# Mutating a minibinder against an Anaeroplasma ribosomal protein

The target was the sigma 54 modulation/S30EA-like ribosomal protein from Anaeroplasma, possibly a single domain of it.

Target sequence: MADFITSENAKSLELQTHYYKATYEQLKEEYMHILNKEHYKIVSENDDYCEVYAEAPHMEVIAKITQLDPANPETSIDFEVHADFVVGAAKRATAFIKDVLEKLEEKFEFKGVSLHK

The site was a set of strands and adjoining loops, contacted by the second and third helices of a 70-residue minibinder.

Starting binder: EEELEELEKELEELDEEAFAAFFKRIAQQIQQPNASPETIKIFFALSRVSLRRTRRKYREERKRKKKRRR

Computed backbone of the complex, before any changes:
């Protein structure tokens, strides 16, 4: 199984933590909307831990959505994608991350990456 | 970073109630305008641990459902 993790410390910009001008609820709602449109199965949501767990064939995704500034909302999203060792799975995992982040940027103002490194 | 790795190991060993209480406390602190950079780094370490704990629970639940269907 291959793992693709975003973080503040990631070497490539594609895998760094992305920040948007949105509330937790706004970013989570849009993320879940994207998941539904792309036919991912949402396995669980846990607002206490700010997590959304989804799956697709050969792939599991856990997203972490963190709101930092309540007055001028700044909300990040990080992913852990676990893909099976099958042809094309790693490429689908990185494409998933890129696709979601691009779609979120279409909806919300992009504030940057790794802002709290 | 080394300190965060040690913290993650300690957090992995907390029971569910203790982990939830600590997570909630730090989550409330990062939502304040004056959250320190250290507190934010601690929260991201917590988040990594919480993801691992969540994945573990889900995979254990899948194993139990597979057994019960039999």
């Amino acid at each position: 199984m291959a793992d693709f993790i975003t973080s503040e410390n990631a070497k490539s910009l594609e895998l760094q933590t992305h920040y948007y001008k949105a509330t937790y609820e706004q970013l989570k709602e849009e993320y879940m909307h994207i998941l539904n449109k792309e036919h991912y199965k949402i396995v669980s949501e846990n607002d206490d831990y700010c997590e959304v767990y989804a799956e697709a064939p050969h792939m599991e995704v856990i997203a972490k959505i963190t709101q930092l500034d309540p007055a001028n909302p700044e909300t990040s999203i990080d992913f852990e994608v676990h893909a099976d060792f099958v042809v094309g799975a790693a490429k689908r995992a990185t494409a998933f991350i890129k696709d979601v982040l691009e779609k979120l940027e279409e909806k919300f103002e992009f504030k940057g990456v790794s802002l709290h490194k | 970073e080394e300190e965060l790795e040690e913290l993650e190991k300690e957090l992995e060993e907390l029971d569910e109630e203790a982990f939830a209480a600590f997570f909630k406390r730090i989550a409330q602190q990062i939502q304040q305008p004056n959250a320190s950079p250290e507190t934010i780094k601690i929260f991201f370490a917590l988040s990594r641990v919480s993801l691992r704990r969540t994945r573990r629970k889900y995979r254990e639940e899948r194993k139990r459902k597979k057994k019960r269907r039999r």

All structures and binding outcomes here were predicted, not measured. Residues belong to the binder unless labelled as the target's. Each design was built on the current lead, initially the starting binder.

## I to P at position 30, Y to E at position 58

In helix 2, I30 rested against target L68. In helix 3, Y58 covered target V43 and Y53 and hydrogen-bonded to target E55. Placed in the current lead, these mutations shifted predicted binding very unfavorably. No reliable pose emerged; proline may have disrupted its helix, and glutamate may have repelled target E55.

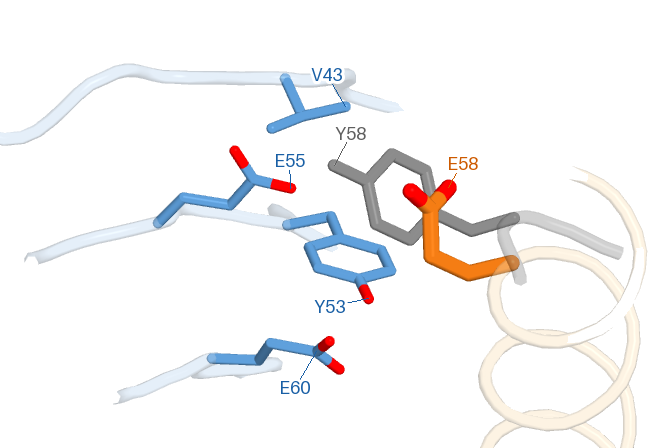
Y to E at position 58 (old side chain gray, new orange), with target V43, Y53, E55 and E60 in blue. The close-ups each come from a single predicted structure, whose polar contacts are dashed; the text counts only contacts that most of the models share.

## F to I at position 23, K to E at position 41

F23, in helix 2, lay against target Y49 and K64, while K41, in helix 3, grazed target K117. The pair was a large predicted loss for binding. The binder could not be placed confidently, perhaps because isoleucine lacked the ring's reach.

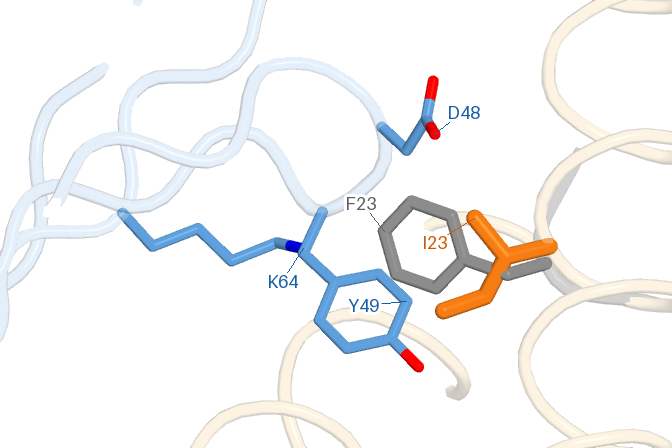
F to I at position 23, near target D48, Y49 and K64.

## E to Q at position 1, A to W at 20, T to Y at 54

E1 had no steady partner, A20 brushed target Y49, and T54 hydrogen-bonded to target E51 while touching target Y53. Following these mutations, modelled binding was sharply reduced. The pose was uncertain; two bulky rings plausibly crowded the interface.

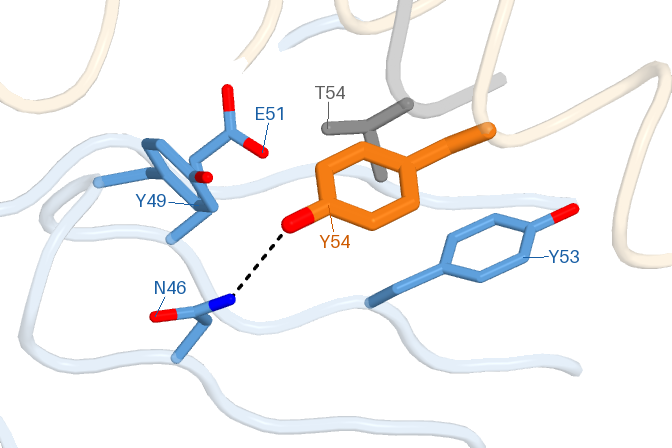
T to Y at position 54, near target Y49, E51 and Y53.

## F to Y at position 43, R to T at position 55

F43 contacted target K64 and T66. R55 formed a salt bridge with target E60 and lay across target I62 and H82. Relative to the current lead, the mutations made the predicted interaction weaker. No dependable pose remained, though threonine was probably too short to replace arginine's packing.

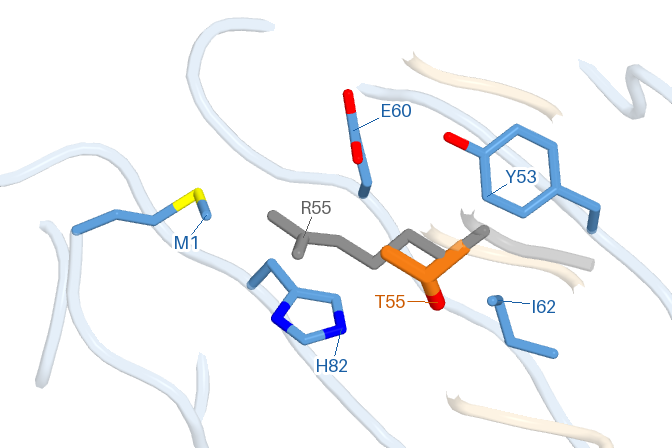
R to T at position 55, near target E60, I62 and H82.

## F to V at position 19, I to M at 30, R to N at 55

F19 leaned on target Y49, I30 on target L68, and R55 reached target E60, I62 and H82. For this variant, expected binding was far weaker than the current lead's. It found no convincing placement, possibly because both helices lost packing.

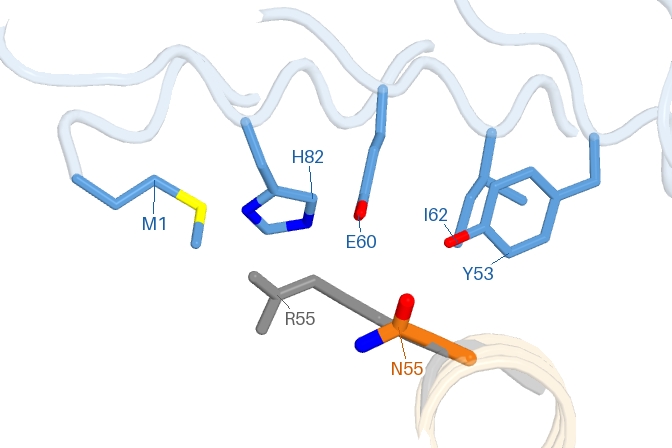
R to N at position 55, overlaid on the earlier design's pose, near target E60, I62 and H82.

## Q to R at position 31, R to I at position 55

Q31 skimmed target Q67, L68 and P70, and R55 paired with target E60. These mutations left predicted binding about where it was, and neither was kept. R31 settled against target Q67, while I55 lost the salt bridge but still covered target I62 and H82. Packing there may have mattered more than charge.

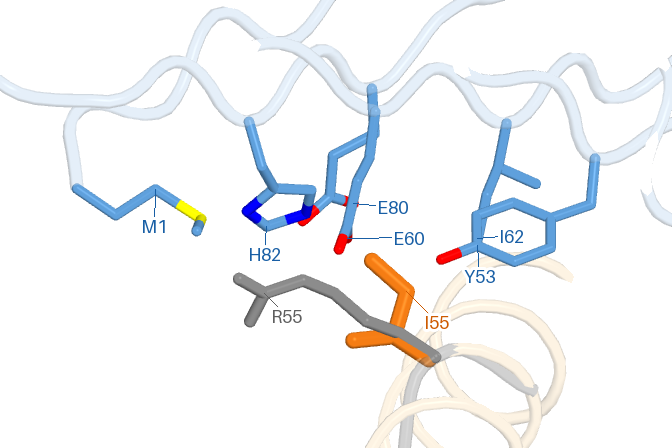
R to I at position 55, near target E60, I62 and H82.

## F to V at position 19, R to K at 55, Y to N at 58

F19 touched target Y49, R55 bridged to target E60, and Y58 covered target V43 and Y53. The combination was a heavy loss for computed binding. No trustworthy pose appeared; since lysine preserved the charge, the two missing rings were likelier causes.

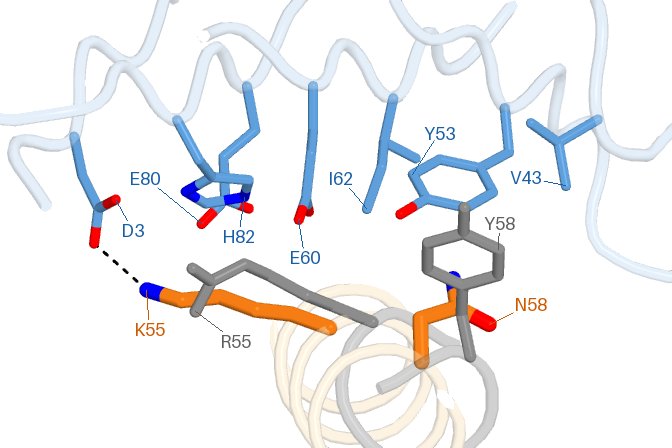
R to K at position 55 and Y to N at 58, near target V43, Y53, E60 and I62.

## E to D at position 1, F to Y at 23, R to Y at 55

E1 made no lasting contact, F23 met target Y49 and K64, and R55 met target E60, I62 and H82. Following these mutations, predicted binding was enhanced, and this design became the current lead. Y23 stayed on target Y49 and hydrogen-bonded to target K64, while Y55 spread over target E60, I62 and H82. D1 remained unengaged, so one or both tyrosines probably supplied the gain.

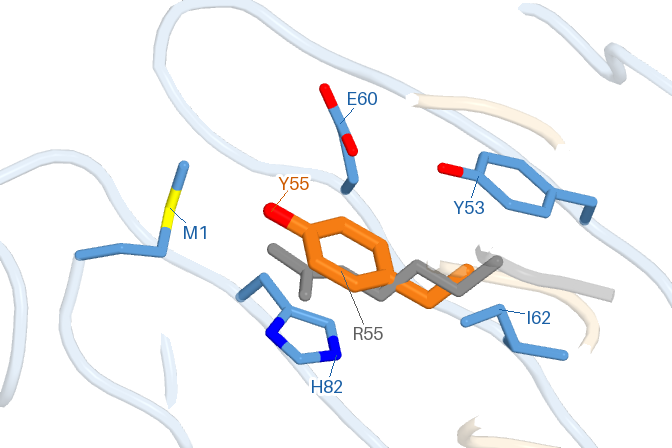
R to Y at position 55, near target E60, I62 and H82.

## Y to W at position 23, F to H at position 44

Y23 hydrogen-bonded to target K64, and F44 rested on target E8. Relative to the current lead, the pair made the modelled interaction weaker. W23 and H44 bonded to the target backbone at D48 and H116, respectively. That apparently did not offset losing the hydroxyl's bond and a salt bridge from R62 to target E55.

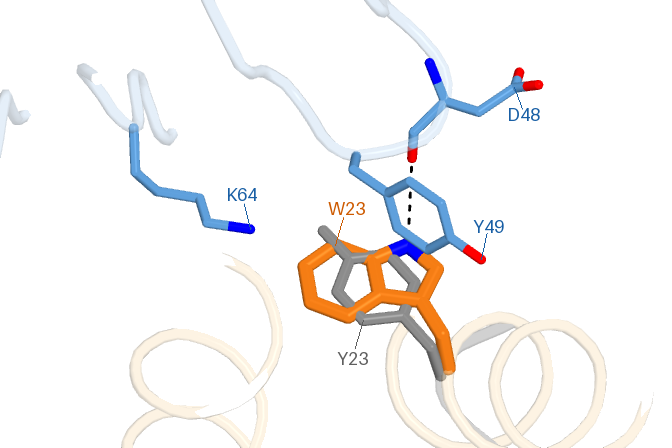
Y to W at position 23, near target D48, Y49 and K64.

## I to A at position 40, R to Y at 48, Y to E at 58

I40 contacted target H116, R48 grazed the target around I5, and Y58 covered target V43 and Y53. Expected binding for this variant was weaker than the current lead's. Y48 picked up target I5, but A40 had no steady contact and E58 kept only target Y53. Lost hydrophobic coverage was a likely cause.

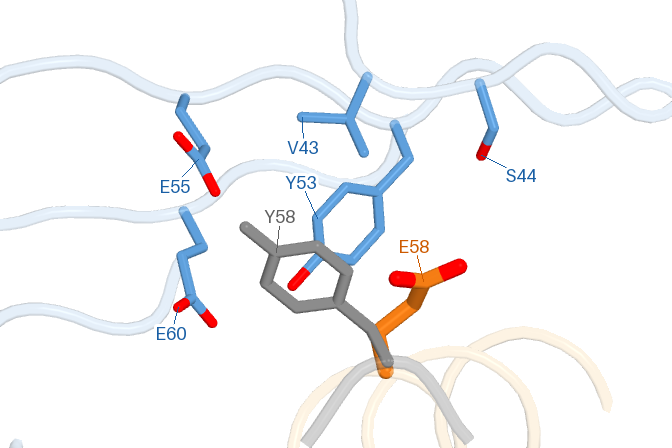
Y to E at position 58, near target V43, Y53, E55 and E60.

## Y to E at position 23, K to R at position 41

Y23 engaged target Y49 and K64, while K41 scarcely reached target K117. In the current lead, these mutations shifted predicted binding very unfavorably. The pose was unresolved, but replacing a ring with an acid near target D48 seemed the more disruptive change.

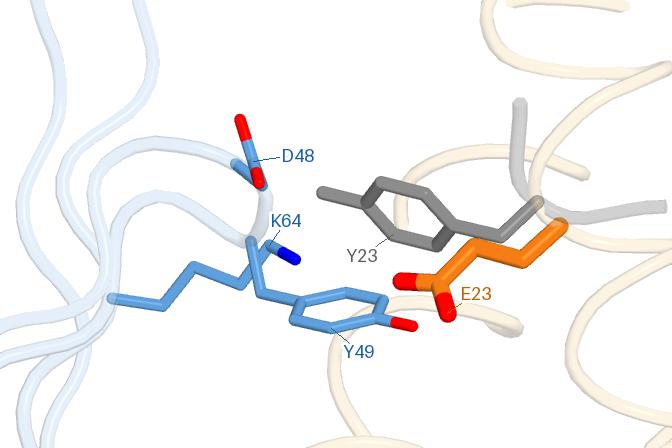
Y to E at position 23, near target D48, Y49 and K64.

## K to R at position 41, L to M at position 51

K41 brushed target K117. L51 sat among target E51, I62, K64 and E80, with a backbone hydrogen bond to the first. The pair was a predicted gain for binding and was carried forward. R41 stayed peripheral, M51 kept that bond and packed against the other three residues, and R48 settled onto target I5. Flexible methionine may have fitted better, though the contacts offered no clear explanation.

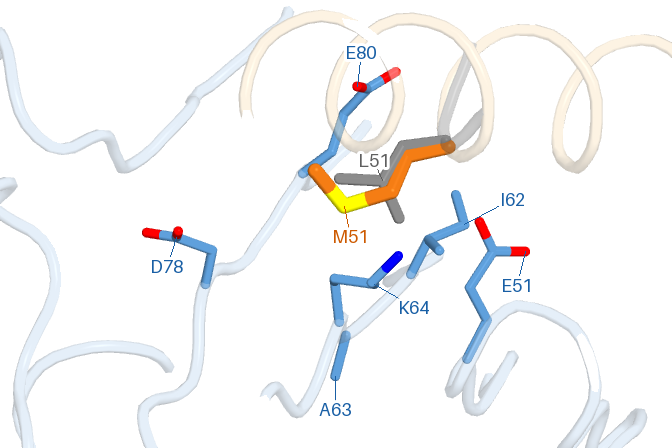
L to M at position 51, near target E51, I62, K64 and E80.

## Y to E at position 23, S to D at 47, R to K at 59

Y23 and S47 both hydrogen-bonded to target K64, and R59 skimmed target M1 and E60. Following these mutations, computed binding was greatly reduced. D47 formed a salt bridge with target K64, as did K59 with target E60, but E23 retained only target Y49. The new charge pairs seemingly could not replace the tyrosine and serine.

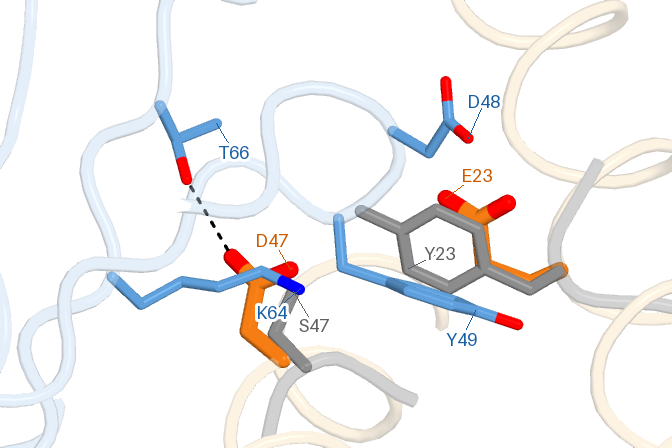
S to D at position 47 and Y to E at 23, near target Y49, K64 and T66.

## A to V at position 20, Y to F at 23, R to K at 62

A20 grazed target Y49, Y23 bonded to target K64, and R62 bridged target E55 and E60. Against the current lead, these mutations made the predicted interaction much weaker. V20 and F23 both touched target Y49, but positions 23 and 47 lost their bonds to target K64, and K62 held only target E60. Those polar losses may have outweighed the gains, including a bond from S50 to target K64.

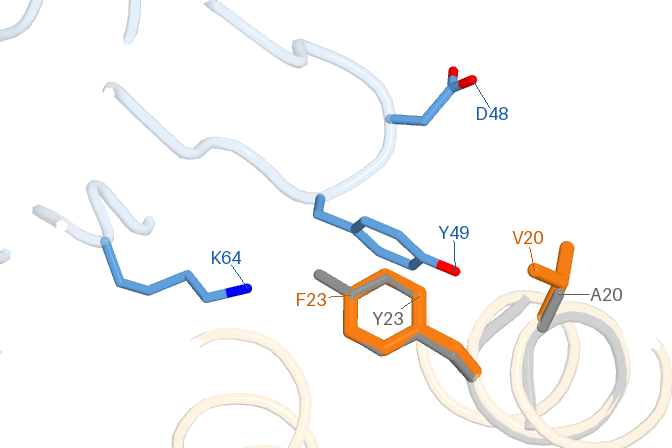
Y to F at position 23 and A to V at 20, near target D48, Y49 and K64.

## A to E at position 20, F to Y at 43, R to Q at 48

A20 lightly touched target Y49, F43 lay on target T66 and L68, and R48 on target I5. This variant was expected to bind more strongly than the current lead, and replaced it. Y43 hydrogen-bonded to target K64 and Q48 to the backbone of target T6, while E20 stayed marginal. Either bond may have helped. Y43 had earlier accompanied a loss, suggesting that threonine at 55 was the liability then.

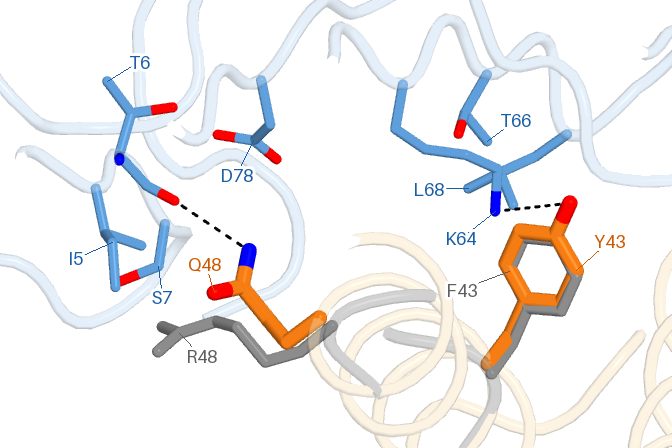
R to Q at position 48 and F to Y at 43, near target I5, T6, K64 and T66.

## E to D at position 16, I to L at 40, Y to I at 58

E16 had no stable contact, and I40 met target L68 and H116. Y58 covered target V43, Y53 and E60 and bonded to target E55. Placed in the current lead, the mutations shifted modelled binding unfavorably. D16 stayed unengaged, L40 kept only target L68, and I58 only target Y53, so reduced coverage probably explained the loss.

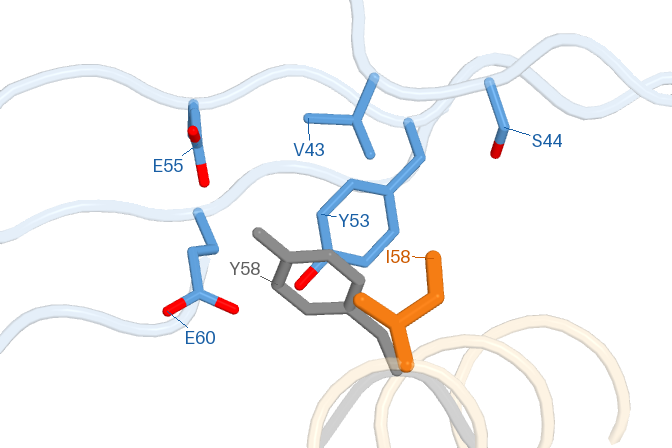
Y to I at position 58, near target V43, Y53, E55 and E60.

## What this target wants from a binder

The best design carried D1, E20, Y23, R41, Y43, Q48, M51 and Y55. It had a confidently modelled interface and far better predicted binding than the start.

Final binder: DEELEELEKELEELDEEAFEAFYKRIAQQIQQPNASPETIRIYFALSQVSMRRTYRKYREERKRKKKRRR

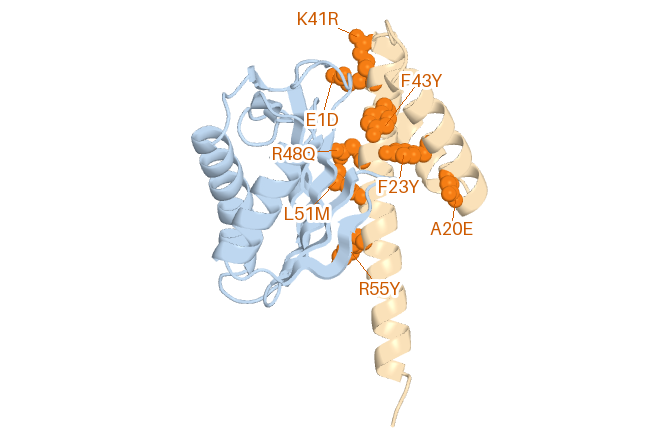
The final complex, with the target pale blue, the binder pale orange and mutated side chains as orange spheres.

Because mutations always came in groups, individual roles remained inferences. The predictions favored neutral hydroxyls around target K64, from Y23, Y43 and S47. Along helix 3, they favored glutamine at 48 reaching the target backbone, small polar S50 and T54 bonding to target E51, and flexible, hydrophobic M51. Tyrosine suited both 55, over target I62 and H82, and 58, over target V43 and Y53. I30, I40 and F44 covered the target's loops, and R62 paired with target E60.

The predictions disfavored designs with acids at 23, 47 or 58, short polar residues at 55, proline at 30, or bulky rings at 20 and 54. Every design that replaced Y58 lost ground, and added salt bridges did not rescue one that gave up Y23.